Interviewer: The target is the tRNA(fMet)-specific endonuclease VapC.

Target sequence: MLKFMLDTNICIFTIKNKPASVRERFNLNQGKMCISSVTLMELIYGAEKSQMPERNLAVIEGFVSRIDVLDYDAAAATHTGQIRAELARQGRPVGPFDQMIAGHARSRGLIIVTNNTREFERVGGLRTEDWS

Starting nanobody, numbered sequentially along the chain: QVQLVESGGALVQPGGSLRLSCAASGFTVSRYEMRWYRQAPGKEREWVAAITAIGDSTTYEDSVKGRFTISRDDARNTVYLQMNSLKPEDTAVYYCAARPSIAYLGERGGSTKLHWGQGTQVTVSS

A model of the two together, with the target as the first chain:
Amino acid sequence: MLKFMLDTNICIFTIKNKPASVRERFNLNQGKMCISSVTLMELIYGAEKSQMPERNLAVIEGFVSRIDVLDYDAAAATHTGQIRAELARQGRPVGPFDQMIAGHARSRGLIIVTNNTREFERVGGLRTEDWS
Amino acid sequence: QVQLVESGGALVQPGGSLRLSCAASGFTVSRYEMRWYRQAPGKEREWVAAITAIGDSTTYEDSVKGRFTISRDDARNTVYLQMNSLKPEDTAVYYCAARPSIAYLGERGGSTKLHWGQGTQVTVSS
């Protein structure tokens, strides 16, 4: 049963094992974790623009082989639109990809794992954890 | 049409070995990441092992690392799970699963959803 959606930074920390606490928590939660396809897009972008795209794509595939990847769907889009309006009324919009990840996690009732809990705490109805 | 058929499940004694097979049709296993899962009675399905299409990298759940080996035979379009030093806690229905590698996921009709086999029963008991 899925419980956690990892943001892009947490994925990178897990891959690099820096800090070690993130990979330790990742290993303890085997079978309970996913990423949004929005996070997958960000990881692929990082690999494709790198000095060694083929090598870095292999690293990403090795990482994602241990978790679920959830397609960003209409339910995620609905929550994203609501979150965008809520944050705009507060006068403090969050970055567009973070809004999409927040909407996706909220639509599925998942906890966002992030090192930037301050950004996600502004979203109503969303739980966060920092594994770093 | 994507199909996965597992075979090789059996009753074995603790400490024994068993090799599971997952025959694929409707796709090429070399273009897919392939995974094994297992489900013990009354428990949720859990990830066991995976092999990537990019680089043929293998990964394992901690409790099976060093005892289980996933491999792929492209000529037979088949994935294997070699299970050594079997323990009673390895008793489960074992499922093969697959989805397109990220190298091919952007092709028309690509999806992140896993395709599942029907499962094969492994029982480790004295």

All structures and binding effects here are computed predictions, not experimental findings.

The first round is T59D+R99V. How does it fare?

Designer: It ranks far lower, so the starting design remains the running best. Originally, binder T59 in CDR2 grazes target G62, S65 and R66, while R99 in CDR3 brushes target V64 and V69. The variant has no reliable predicted pose, and neither edit can be blamed alone.

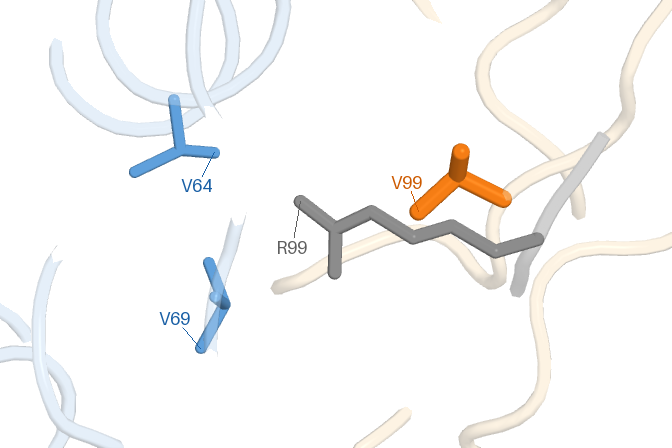
R99V is laid onto the earlier pose near target V64 and V69, with the old side chain gray, the new one orange and target residues blue. Here and below, any dashes link polar atoms that lie close in one sampled model; the text follows the consensus of the predictions, so the two can differ.

Interviewer: What about T52Y+S101K?

Designer: The pair is predicted to be very damaging. Binder T52 in CDR2 rests against target E61, and S101 in CDR3 hydrogen-bonds to that same helical glutamate. The variant cannot be placed with confidence, perhaps because larger side chains crowd this spot.

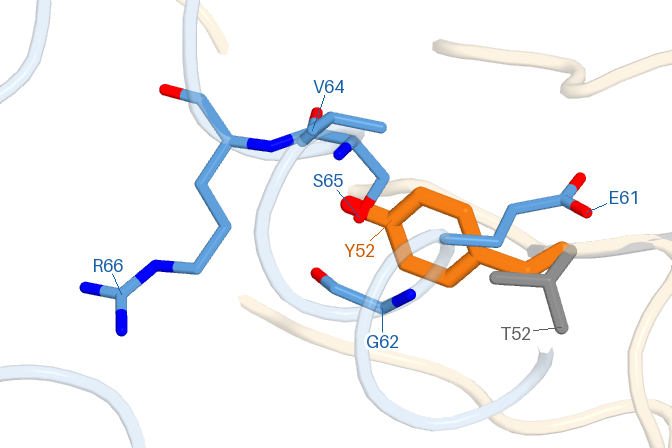
T52Y is laid onto the earlier pose beside target E61, G62, V64, S65 and R66.

Interviewer: And A53R+I54W, both in CDR2?

Designer: That comes out far behind in the prediction. The backbone of binder A53 hydrogen-bonds to target E61, and I54 lies against target L57, A58 and E61. With arginine and tryptophan, no dependable pose emerges. Their bulk may keep the loop off the helix.

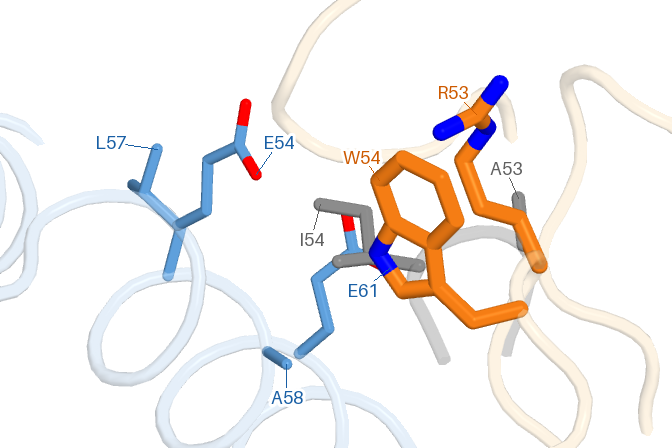
A53R+I54W is shown with target E54, L57, A58 and E61.

Interviewer: What does G55E+T59D do in that loop?

Designer: It ranks higher and becomes the running best. Binder G55 has no lasting contact, whereas glutamate forms a salt bridge with target R55 and leans on A58. Binder D59 replaces threonine's glancing contacts with a salt bridge to target R66, and binder I54 gains a backbone hydrogen bond to target E61. Matching acids to arginines plausibly helps, though this round cannot divide the credit.

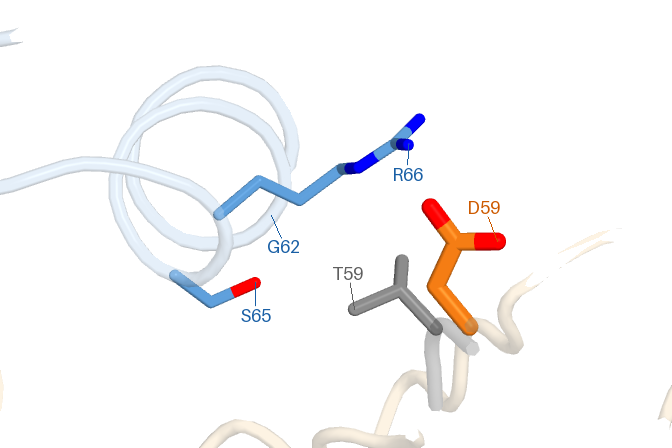
T59D is shown with target G62, S65 and R66.

Interviewer: How does E33I in CDR1 compare?

Designer: It is computed to be favorable and is carried forward. The glutamate sits against target S65, while isoleucine reaches both S65 and E61. Nonpolar bulk probably fits this helix surface better, and it removes a negative charge near the target's glutamate.

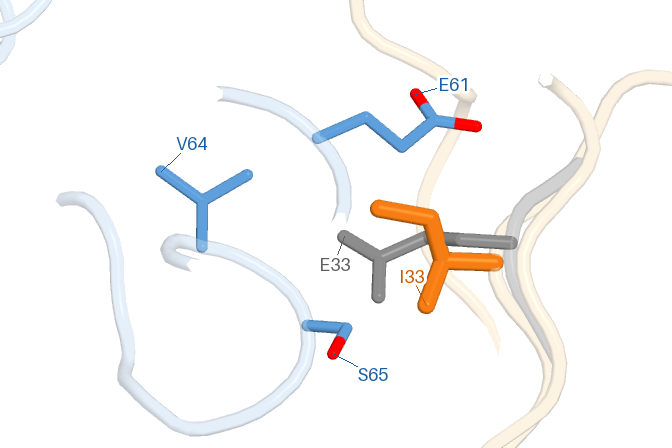
E33I appears beside target E61, V64 and S65.

Interviewer: What happens with I54L?

Designer: It ranks about level, so isoleucine stays. Both residues touch target A58 and E61 and make the backbone hydrogen bond to E61. Leucine also reaches target L57, without evident benefit, suggesting that either branched hydrophobic shape serves.

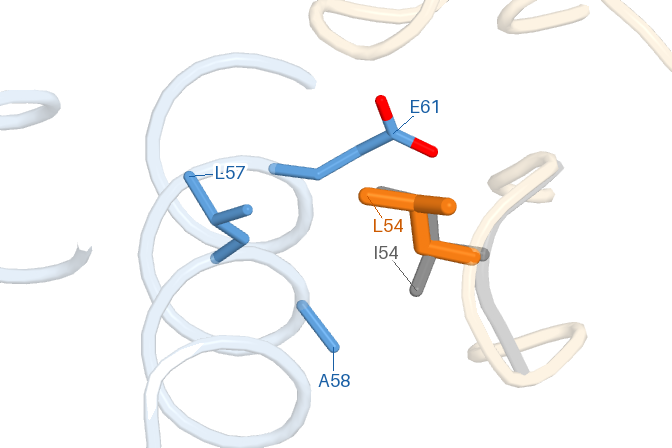
I54L appears beside target L57, A58 and E61.

Interviewer: And L105N+S111Y in CDR3?

Designer: That is computed to be strongly unfavorable. Binder L105 skims target L40, and S111 hydrogen-bonds to target D71, but neither replacement holds a steady contact. Tyrosine may be too long to put its hydroxyl where serine does, although the polar asparagine could also contribute.

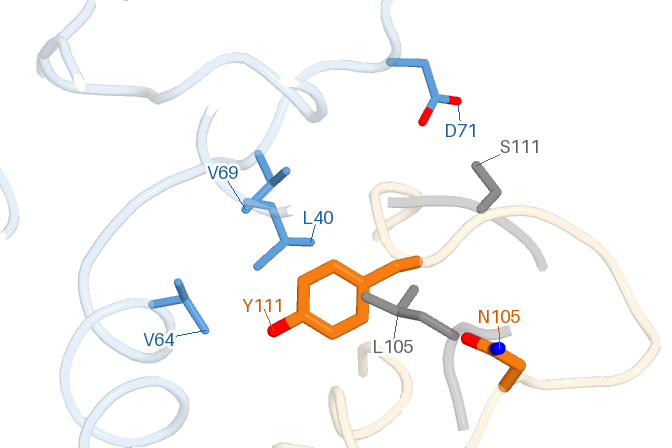
L105N+S111Y is drawn with target L40, V64, V69 and D71.

Interviewer: Where does I54L+D59T land?

Designer: It is predicted to be tolerated, with no real gain, and the running best is unchanged. Leucine again adds contact with target L57. Threonine gives up the salt bridge to target R66 and only brushes S65 and R66. Since I54L alone is neutral, that bridge appears dispensable here.

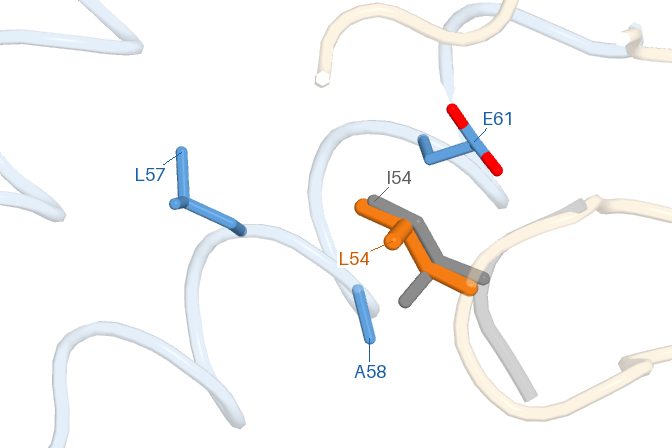
I54L is drawn with target L57, A58 and E61.

Interviewer: What about T52K?

Designer: It ranks far lower. Threonine's packing against target E61 gives way to a complex with no trustworthy pose. Lysine could in principle pair with glutamate, but this result and the earlier pair containing tyrosine suggest there is room only for something compact.

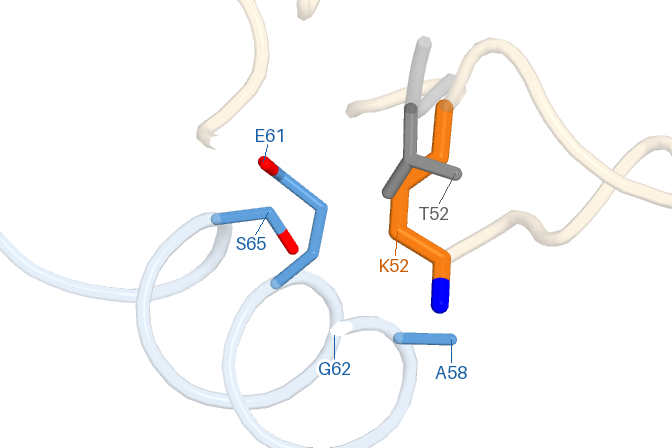
T52K is shown among target A58, E61, G62 and S65.

Interviewer: How does I33L+T112V do?

Designer: It comes out behind in the prediction. Leucine keeps the contact with target S65 but loses E61. In CDR3, binder T112 hydrogen-bonds to target D71 and the backbone of V69 and D71. Valine, which lacks the hydroxyl, merely rests against target V69, L70 and D71. Binder A53 and I54 also lose their backbone bonds to target E61, and binder E55 leaves target A58. Either edit could be responsible.

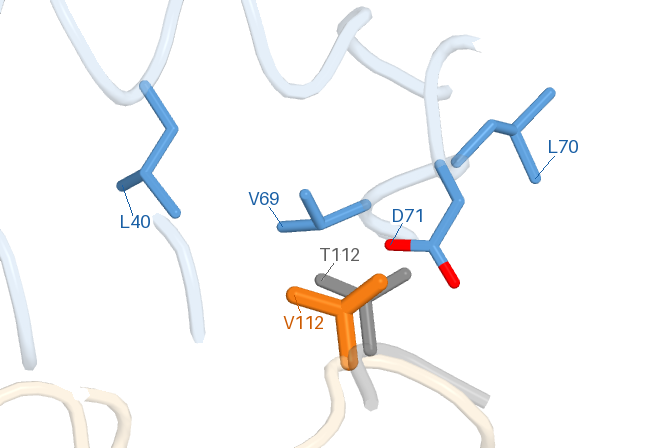
T112V is shown among target L40, V69, L70 and D71.

Interviewer: And I33V?

Designer: Valine ranks lower, so I33 stays. Both side chains touch target E61 and S65, leaving the difference unexplained by contacts. With one carbon fewer, valine may fill the space less well.

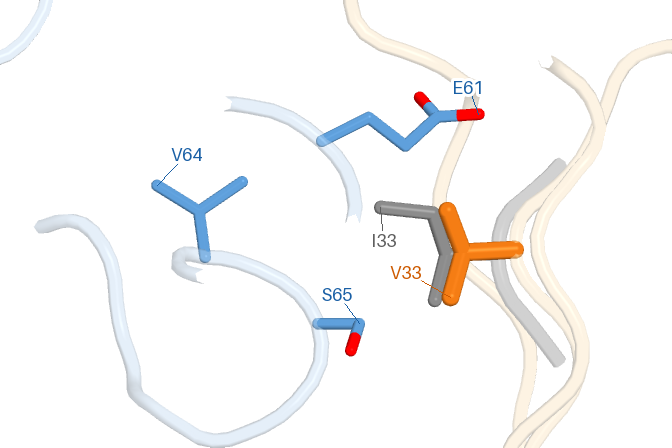
I33V is drawn beside target E61, V64 and S65.

Interviewer: What comes of I54P+D59P?

Designer: The pair is predicted to be severely damaging. Binder position 54 loses its packing on target A58 and E61 and its backbone bond to E61. Binder P59 still touches target R66, without a salt bridge. Binder A53 and S101 lose their hydrogen bonds to target E61, while I102 trades target L57 for V64. Proline restricts the backbone and has no amide hydrogen to donate, so CDR2 is probably distorted.

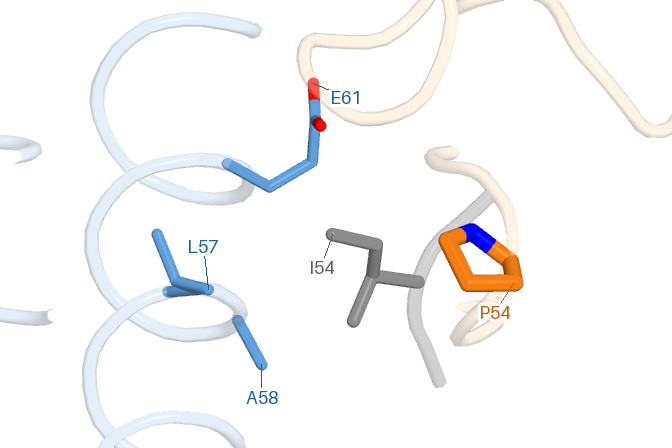
I54P is shown beside target L57, A58 and E61.

Interviewer: How is A53H judged?

Designer: It falls far behind in the prediction. Alanine bonds to target E61 through its backbone, and with histidine the binder has no convincing placement. Together with the earlier pair containing arginine, this suggests that such a close backbone approach needs a small side chain.

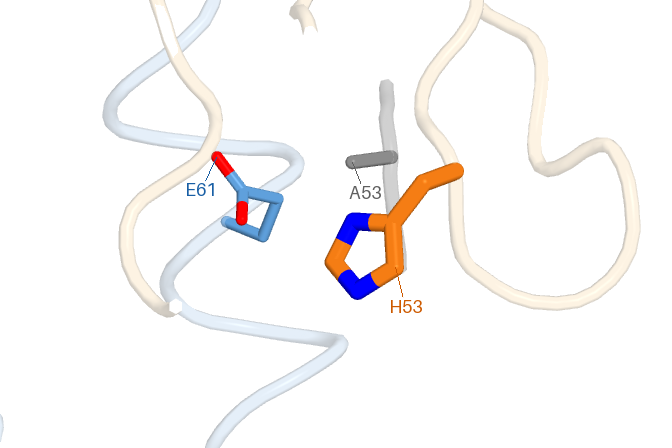
A53H appears next to target E61.

Interviewer: What about R99V+I102R in CDR3?

Designer: It is computed to be highly unfavorable. In the running best, binder R99 hydrogen-bonds to the backbone of target V64. Binder I102 nestles against target L57, I60 and E61 and makes a backbone bond to E61. The variant's pose is unresolved. A charge probably suits that largely nonpolar patch poorly, but R99V may share the blame.

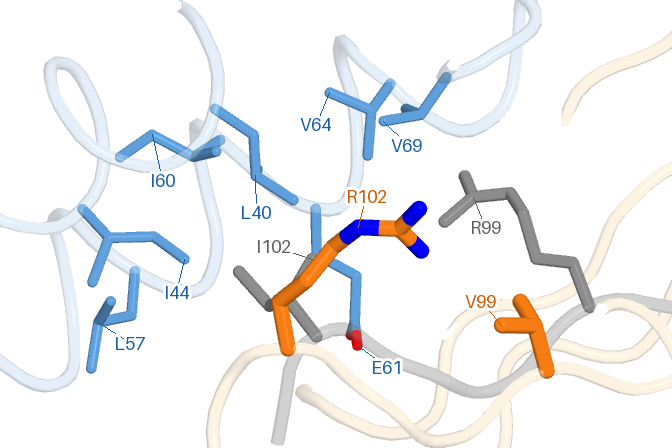
R99V+I102R is drawn with target residues including L57, I60, E61, V64 and V69.

Interviewer: And R99M?

Designer: It comes out ahead in the prediction and joins the running best. Methionine gives up arginine's bond to the backbone of target V64 and only grazes that residue. Binder W47 gains a hydrogen bond to the backbone of target S65, while binder R35 loses a salt bridge with target D68. These contacts don't clearly explain the gain, though a flexible, uncharged side chain may help its neighbors settle.

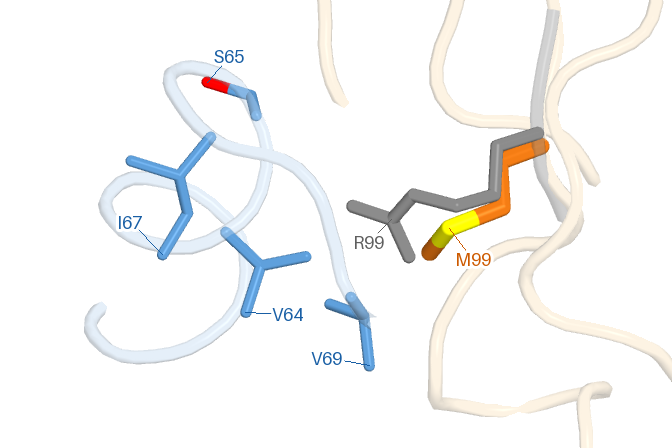
R99M is shown with target V64, S65, I67 and V69.

Interviewer: What does I33N do?

Designer: It ranks far lower. Asparagine still touches target E61 and adds a hydrogen bond to it, but isoleucine's contact with target S65 disappears, as does binder W47's bond to that residue's backbone. Nonpolar packing across both target residues seems to matter more than an extra polar bond.

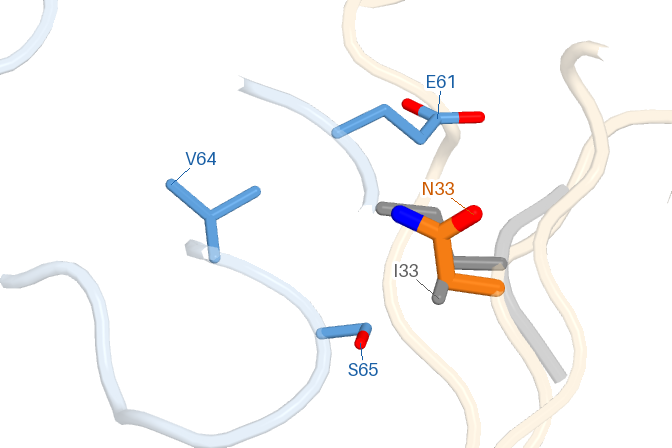
I33N appears with target E61, V64 and S65.

Interviewer: How does E55F compare?

Designer: It comes out about even in the prediction, so glutamate stays. Phenylalanine loses the salt bridge to target R55, keeps contact with A58 and adds E54. Binder Y60 gains a backbone hydrogen bond to target R66, while binder K65 brings a like charge near that arginine. The gains and losses may cancel.

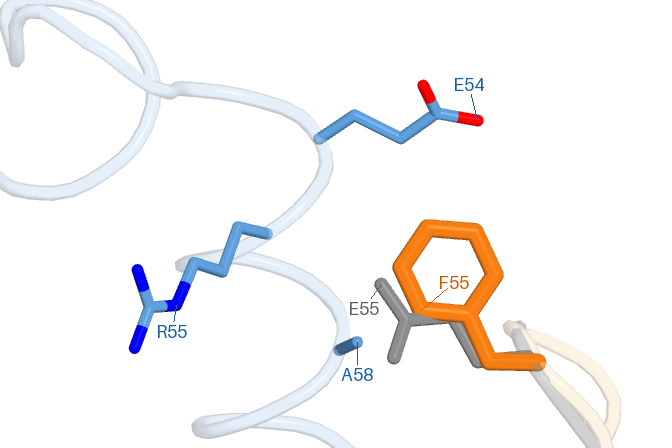
E55F is drawn with target E54, R55 and A58.

Interviewer: Which design is best overall?

Designer: The one carrying E33I+G55E+T59D+R99M. It ranks far higher than the start, and its predicted interface is confident.

Final sequence: QVQLVESGGALVQPGGSLRLSCAASGFTVSRYIMRWYRQAPGKEREWVAAITAIEDSTDYEDSVKGRFTISRDDARNTVYLQMNSLKPEDTAVYYCAAMPSIAYLGERGGSTKLHWGQGTQVTVSS

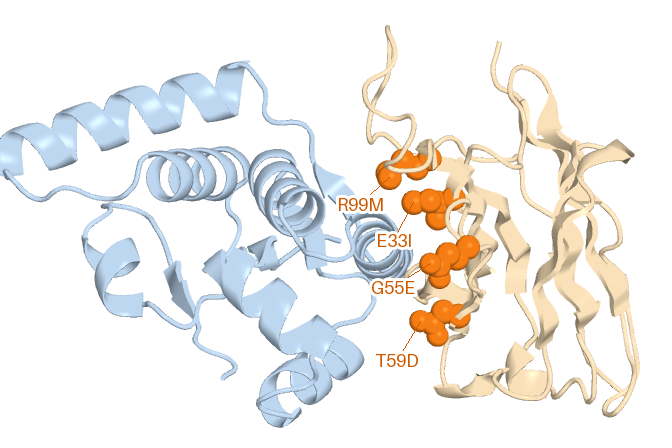
The whole final complex shows the target in pale blue and the binder in pale orange, with side chains that differ from the start as orange spheres.

Interviewer: So what does this target want from a binder?

Designer: The predictions favor a close fit around target E61 and its helix. On the binder, that means compact T52 and A53, a hydrogen bond from S101, and backbone bonds from positions 53, 54 and 102. Hydrophobic packing surrounds these, with isoleucine the best residue tried at 33, isoleucine or leucine at 54, and I102 against target L57 and I60. Methionine is preferred to arginine at binder position 99.

Further along, binder S111 and T112 offer small hydroxyl side chains to target D71, though neither is edited alone. Binder R35, E44 and W47 bond to the target's backbone and are never varied. Acids at binder positions 55 and 59 are favored as a pair, yet either salt bridge can be given up with little predicted change.

The predictions disfavor lysine at binder position 52, histidine at 53, and polar or smaller residues at 33. On the less certain evidence of paired edits, they also argue against prolines in CDR2, valine at 99, a charge at 102, and disturbing the hydrogen bonds to target D71.